# Reading a minibinder interface, replacement by replacement

The target is a DUF559 domain-containing protein from the Parcubacteria group: MDSKFLYNHKSLRDRRRDLRNNQTSAEKLLWKYISHDKILGLRFLRQYSVGPYVLDFYCSKIRLGIEVDGEIHNKEERKVYDQDRDKYLRNLDVDTIRFWNDDVLNDIKSVLDKLQNKIKSLNEK

The starting design is a 91-residue minibinder: MEEKKIVFRIRKREYKRIRRFLDKLIDLLDKLVDEEIEKRLKERKVISEEEKDKVYDEVERERKKIMQLIDYIRFKVILREKEDEELAKRQ

Here is the predicted structure of the unmutated complex.
Amino acid sequence: MDSKFLYNHKSLRDRRRDLRNNQTSAEKLLWKYISHDKILGLRFLRQYSVGPYVLDFYCSKIRLGIEVDGEIHNKEERKVYDQDRDKYLRNLDVDTIRFWNDDVLNDIKSVLDKLQNKIKSLNEK
Amino acid sequence: MEEKKIVFRIRKREYKRIRRFLDKLIDLLDKLVDEEIEKRLKERKVISEEEKDKVYDEVERERKKIMQLIDYIRFKVILREKEDEELAKRQ
């Protein structure tokens, strides 16, 4: 078993607890609209683990991950982390779409429109 | 025991066949998941969204384990064509 994976598992628990205190409202709101096959008949899983990374939502049929993110703390460190994650996900043929917490909470209609357009573009390929 | 870092690089035709098979397997899994969810909702006479979410989470937890195996196959079986395309560029 990869020791890096075990380390990331512990870090994921701590991060998840912090997210529940600060960001769970945005995730809960988006879930109300995409759960139970409500968006274009697709089933999404919550908190899907992919190696050392966790996607907030994931649809395996189209290999699409959804991430609801808070503010960027350090642009350079975040950029390197995102590059490593994007490379890992591309090796698994997993596409992602990201939304800010504020966009979800304050403009859910726009978020859902963007998500639907993304889903439709994946189905046309 | 040998470390499993090998990937299988296959040609486009075989790659498409494997992906279609995996897609069909996922479709079947989705049907079985739907049936299990409906069974549990009916048995528990579930009405509230919170109770529905609990049933979904229970079944999706098991679905997640199966999907991770399917996604592992996707990671291990990759398209050779990218390498062929790079070789063509050297000419």

The target site includes a strand carrying Tyr48, Ser49 and Val50. Around it lie hydrophobic Leu45, Leu92 and Val94, polar His36 and Ser60, basic Arg43, Arg46, Lys61 and Arg63, and acidic Asp37 and Asp93.

Every structure and binding effect here is computed, not measured. Each step makes replacements in the running best, initially the starting design, which has no reliably predicted position on the target.

## Step 1: Arg63Asp and Asp71Lys

Do Arg63Asp and Asp71Lys, both in the binder's second helix, help or harm binding? They are predicted to harm it. Each reverses a charge, but without a dependable pose we cannot blame a particular contact.

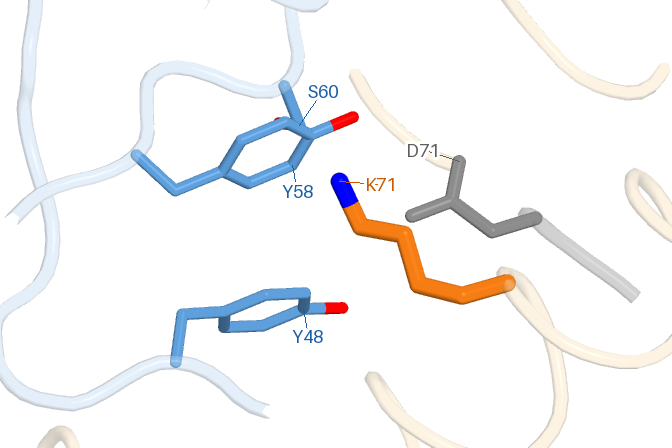
Asp71Lys with target Tyr48, Tyr58 and Ser60; in close-ups, the old side chain is gray, the new one orange and target residues blue. In every panel, a dashed line is a polar contact in that particular model; the text counts only contacts that most of the models share.

## Step 2: Asp34Glu and Glu60Arg

Would Asp34Glu with Glu60Arg tend to improve binding or spoil it? The prediction is that they spoil it. A first-helix acid lengthens and a second-helix acid turns basic, but the placement is too uncertain to explain the loss.

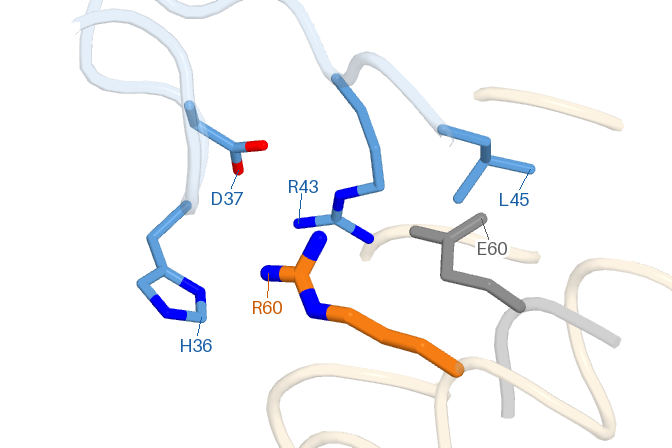
Glu60Arg with target His36, Asp37, Arg43 and Leu45.

## Step 3: Asp34Gln and Lys64Glu

Were the binder to carry Asp34Gln and Lys64Glu, how would it fare? It is predicted to match the running best. Neutralizing a first-helix charge and reversing one in the second helix leaves the pose unresolved.

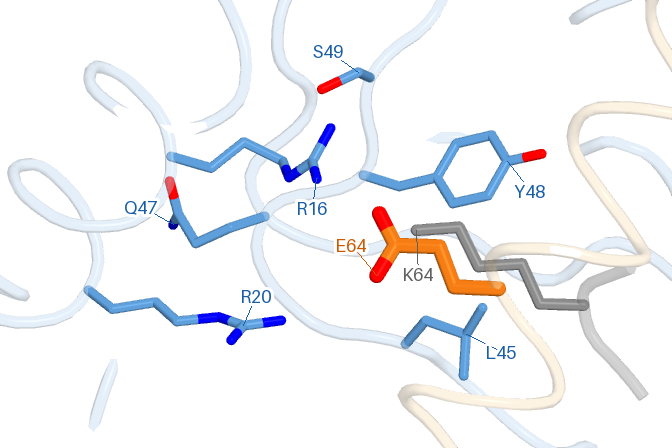
Lys64Glu with target Arg16, Arg20, Leu45, Gln47, Tyr48 and Ser49.

## Step 4: Asp57Val and Gln68Ala

Is binding tighter, looser or the same with Asp57Val and Gln68Ala? Looser, as computed. Both trade polar groups in the second helix for small hydrophobic ones, though no trustworthy contacts tell us why that hurts.

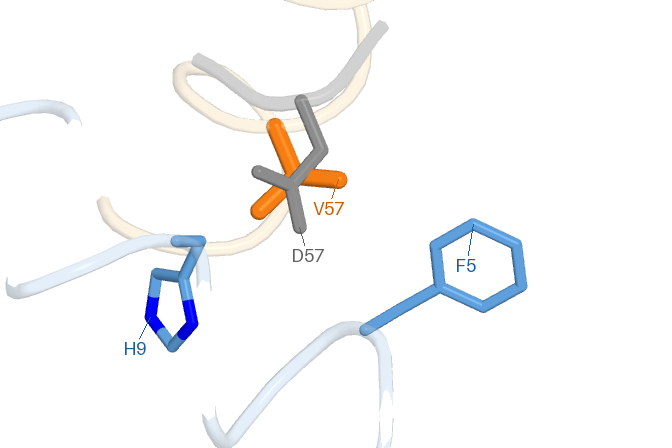
Asp57Val with target Phe5 and His9, the old binder overlaid on the new pose.

## Step 5: Val33Lys and Asp34Val

Do Val33Lys and Asp34Val help or harm? Neither, really, in the prediction. These first-helix neighbors gain a positive charge and shed a negative one, yet the binder still finds no definite seat.

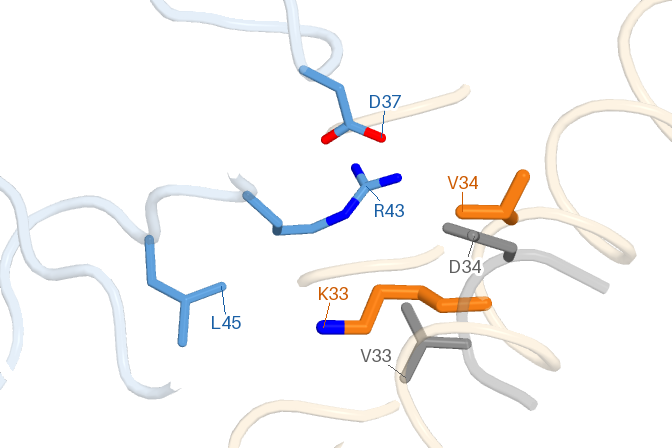
Val33Lys and Asp34Val with target Asp37, Arg43 and Leu45.

## Step 6: Lys52Asn and Phe75Met

Should we expect Lys52Asn and Phe75Met to improve binding or spoil it? As modelled, they seem to do neither. The second helix gives up a charge and an aromatic ring, and its placement stays doubtful.

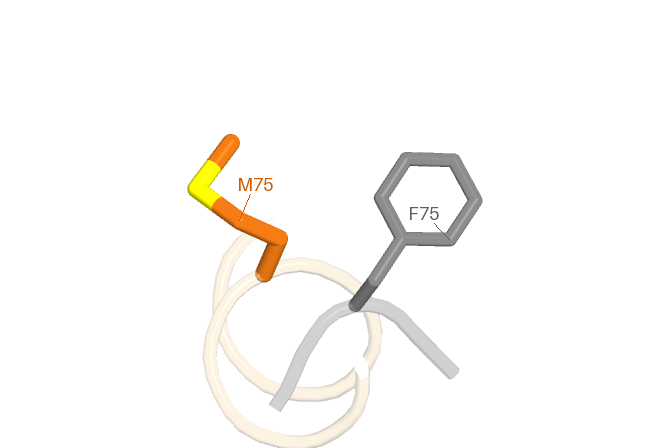
Phe75Met, the old binder overlaid on the new pose, with no target residue near enough to draw.

## Step 7: Asp27Gln and Met67Val

How would a binder with Asp27Gln and Met67Val compare with the running best? Likely on par, by prediction. The first helix loses an acid and the second gains a shorter, branched side chain, again without a clear pose.

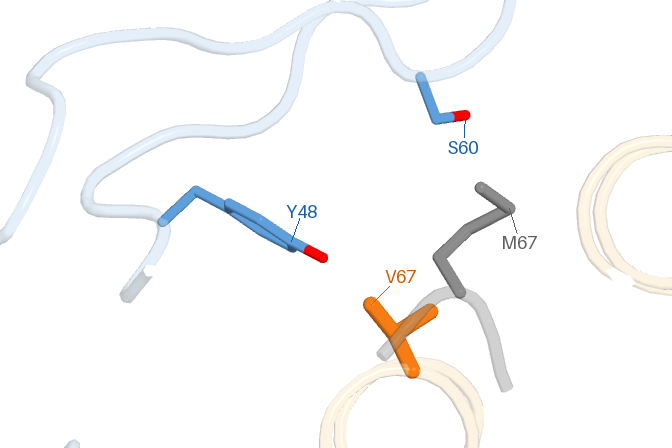
Met67Val with target Tyr48 and Ser60.

## Step 8: Glu49Lys and Phe75Ile

What is the verdict on Glu49Lys and Phe75Ile: tighter, looser or the same? Predicted binding is about the same. Reversing a charge and removing a ring in the second helix yields no interpretable interface. The starting design remains the running best.

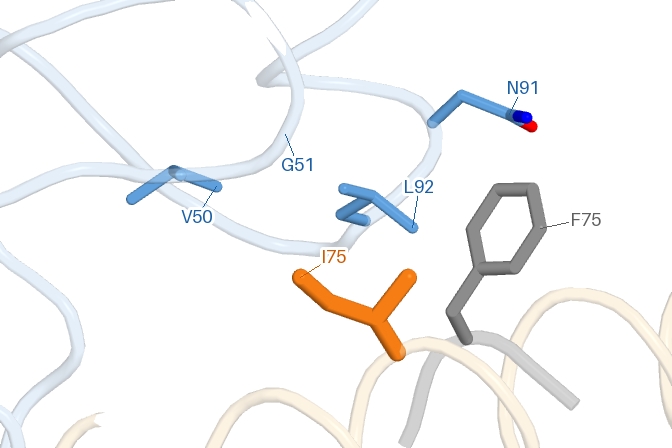
Phe75Ile with target Val50, Gly51, Asn91 and Leu92.

## Step 9: Lys39Arg and Arg63Phe

Do Lys39Arg and Arg63Phe help or harm binding? They are predicted to help greatly, and both are carried forward.

The binder now has a credible pose, yet neither Arg39 in its first helix nor Phe63 in its second touches the target consistently, so contacts do not explain the gain. Trading a charge for a hydrophobic ring may help the helices settle, but neither replacement can be credited alone.

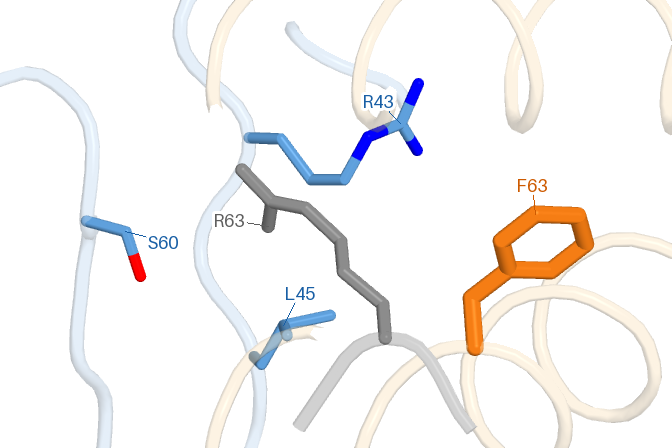
Binder Arg63Phe with target Arg43, Leu45 and Ser60.

## Step 10: Arg11Asp and Gln68Met

Would Arg11Asp and Gln68Met improve binding or spoil it? Seemingly neither, as computed, so neither is kept. Binder position 11, in a loop, makes no lasting target contact either way. In the second helix, Met68 preserves glutamine's packing and backbone hydrogen bond with target Tyr48 and also reaches Ser49. A backbone bond needs no side-chain amide, which may explain the tolerance.

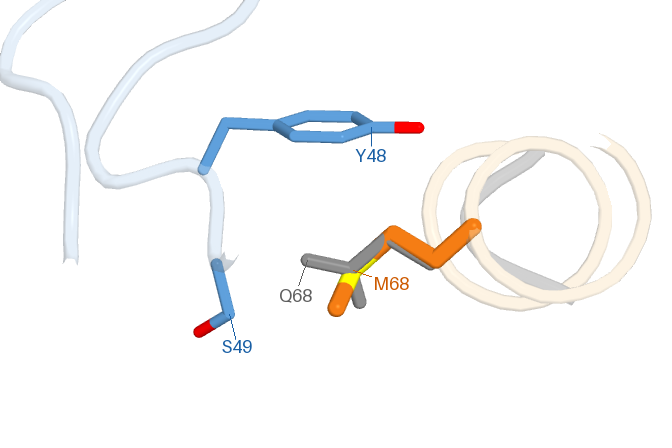
Gln68Met with target Tyr48 and Ser49.

## Step 11: Ile26Val and Asp53Phe

Were we to introduce Ile26Val and Asp53Phe, how would the binder fare? Its predicted binding is level with the running best, which stays. Like isoleucine, first-helix Val26 rests against target Ser60. Second-helix position 53 exchanges a hydrogen bond to target His36 for packing, perhaps an even trade. Binder Asp23 also gains a salt bridge to target Arg63.

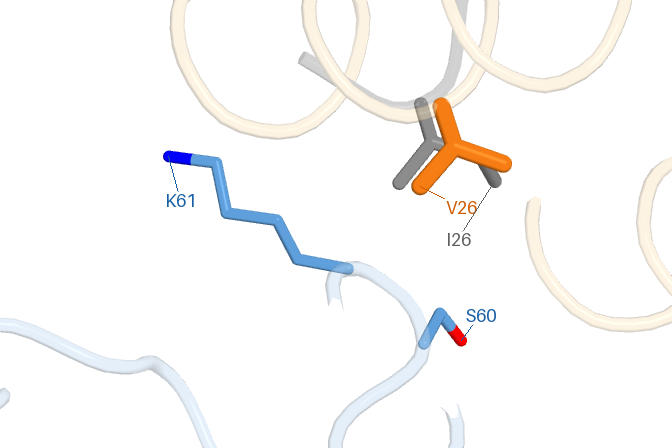
Ile26Val with target Ser60 and Lys61.

## Step 12: Asp34Tyr and Asp57Tyr

Tighter, looser or the same with Asp34Tyr and Asp57Tyr? About the same in the prediction, and the pair is set aside. Binder Asp34 loses its salt bridge to target Arg43, and binder Asp57 its bridge to target Arg46; the tyrosines only graze those partners. Binder Asp30 also parts from target Lys61. These bridges may be dispensable, or removing Asp34's repulsion with target Asp37 may compensate.

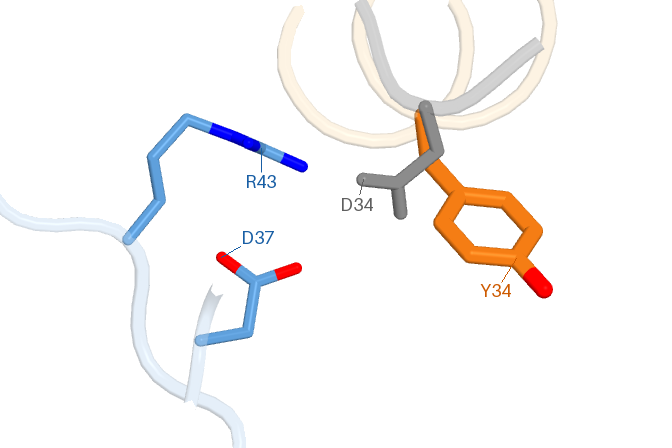
Asp34Tyr with target Asp37 and Arg43.

## Step 13: Arg74Gly and Lys82Glu

Do Arg74Gly and Lys82Glu, late in the second helix, help or harm? They harm predicted binding and are dropped.

Binder Arg74 hydrogen-bonds to the backbone of target Ser60 and lies against target Arg63 despite their like charges. Binder Lys82 touches target Asn91 and pairs with Asp93. The new residues hold none of these contacts, and binder Ile78 and Asp30 lose target Asp93 and Lys61, respectively. Glycine may weaken the helix, while glutamate probably suits the acidic Asp93 poorly.

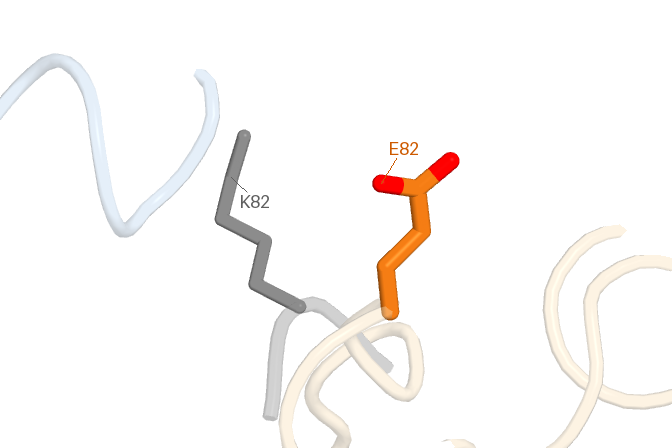
Lys82Glu, the old binder overlaid on the new pose, with no target residue near enough to draw.

## Step 14: Asp57Glu and Asp71Met

Would Asp57Glu and Asp71Met tend to improve binding or spoil it? They are predicted to spoil it badly, and the running best stands.

Binder Asp71 hydrogen-bonds to target Tyr48 and Ser60. Methionine offers only packing, against those residues, Leu45 and Tyr58. Binder position 57 loses its bridge to target Arg46 and, among other shifts, binder Glu60 leaves target Leu45 and binder Arg19 leaves target Asp93. Since step 12 tolerates losing the Arg46 bridge, the likelier cause is removing a carboxylate that satisfies the target's hydroxyls, though Asp71Met is not tested alone.

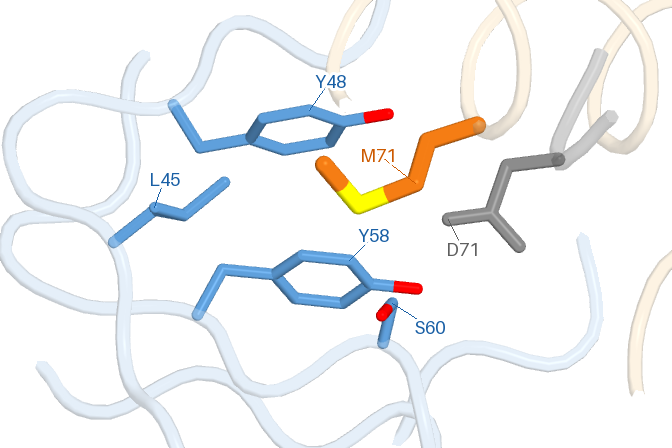
Asp71Met with target Leu45, Tyr48, Tyr58 and Ser60.

## Step 15: Tyr56Arg and Met67Phe

How would the binder fare with Tyr56Arg and Met67Phe in its second helix? Likely better than the running best, the prediction says, and both are kept.

Binder Arg56 leans on target His36 as tyrosine does. Phe67 retains methionine's backbone hydrogen bond and packing with target Tyr48, while trading contact with polar Ser60 for hydrophobic Leu45, a plausible match for an aromatic ring. Binder Asp57 gains a hydrogen bond to target His36, and binder Asp30 loses its bridge to target Lys61. Either replacement could contribute to the gain.

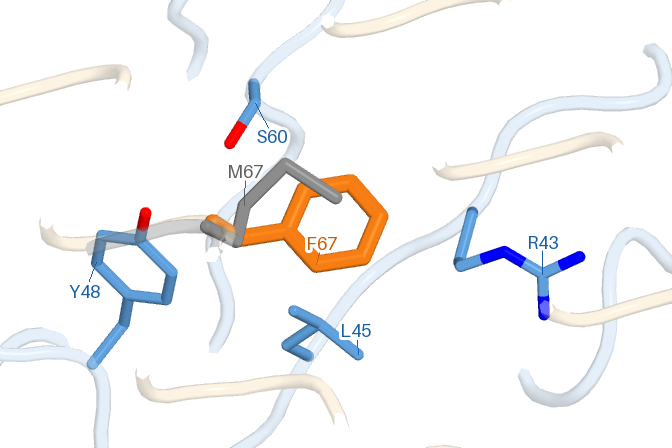
Met67Phe with target Arg43, Leu45, Tyr48 and Ser60.

## Step 16: Ile26Leu and Phe75Thr

What is the verdict on Ile26Leu and Phe75Thr? Much looser predicted binding, so both are discarded.

Binder position 26 still meets target Ser60. But where Phe75 spans target Val50, Leu92 and Val94, threonine reaches only Leu92. Binder Arg74 loses its hydrogen bond to target Ser60, and binder Ile78 and Leu79 slip off target Asp93 and Leu92. A small polar residue probably cannot anchor this hydrophobic patch. Methionine and isoleucine appear tolerated in steps 6 and 8, but both are hydrophobic, and those designs have no settled interface to lose.

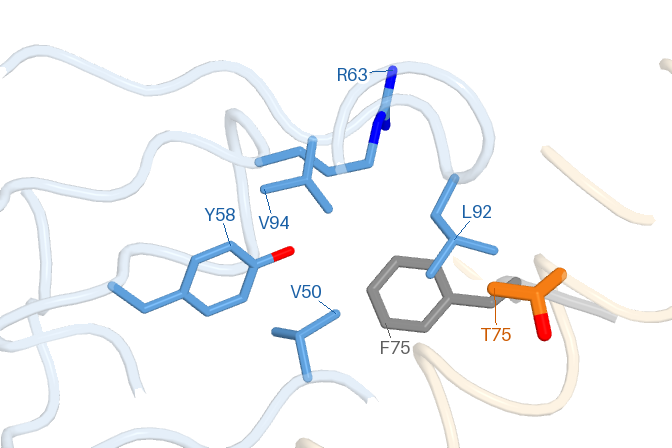
Phe75Thr with target Val50, Tyr58, Arg63, Leu92 and Val94.

## Step 17: Asp27Tyr and Asp30Arg

Do Asp27Tyr and Asp30Arg, in the first helix, help or harm? They severely harm predicted binding and are not kept.

Binder position 27 loses only a glancing contact with target Lys61. At position 30, a salt bridge to target Arg43 gives way to positive charges side by side, and binder Val33 loses its packing there. Arg30 does pair with target Asp37 and bond to the Gly41 backbone, and binder Lys82 reaches the backbone of target Arg90, but the disruption around Arg43 probably outweighs these gains.

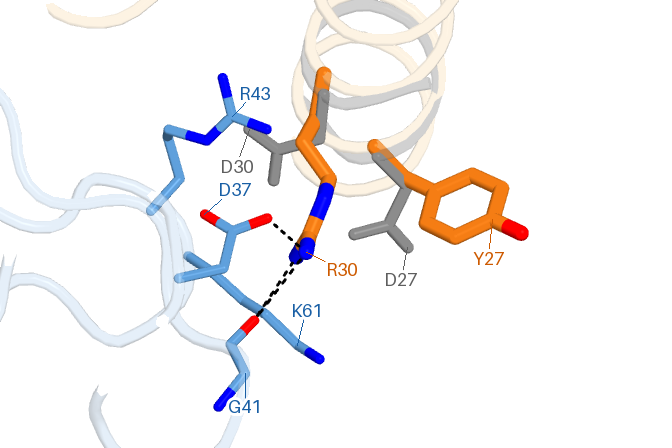
Asp27Tyr and Asp30Arg with target Asp37, Gly41, Arg43 and Lys61.

## What does this target want?

The best design overall carries Lys39Arg, Tyr56Arg, Arg63Phe and Met67Phe, and is predicted to bind far better than the start: MEEKKIVFRIRKREYKRIRRFLDKLIDLLDKLVDEEIERRLKERKVISEEEKDKVRDEVEREFKKIFQLIDYIRFKVILREKEDEELAKRQ

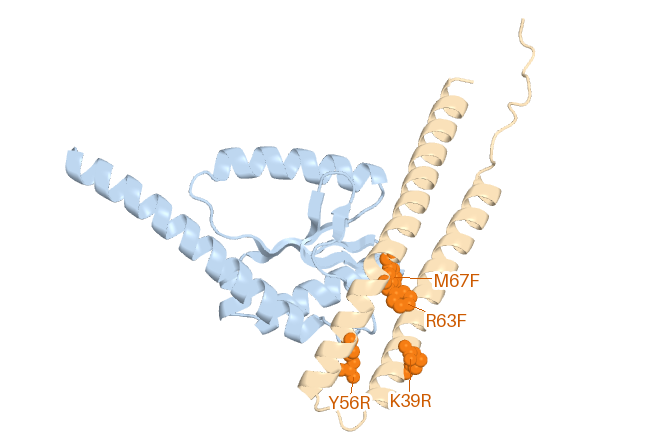
The final complex, with the target pale blue, the binder pale orange and side chains differing from the start as orange spheres.

The predictions favor a helix running past target Tyr48, which binder Lys64, Phe67 and Gln68 contact. They point to an aromatic residue at binder position 67, a hydrogen-bond acceptor at 71 for target Tyr48 and Ser60, and a large hydrophobic residue at 75 for target Val50, Leu92 and Val94. Around these, they favor an acid at 30 facing target Arg43, arginine at 74 reaching the target backbone, and a base at 82 facing target Asp93. Binder Arg39 and Phe63 are favored together, although their role is unexplained.

Binder positions 11, 34, 53 and 68 appear more forgiving. The predictions disfavor designs that reverse the charge at 30 or 82, make 71 hydrophobic, or shrink 74 or 75. Because every replacement comes with a partner, each preference remains an inference.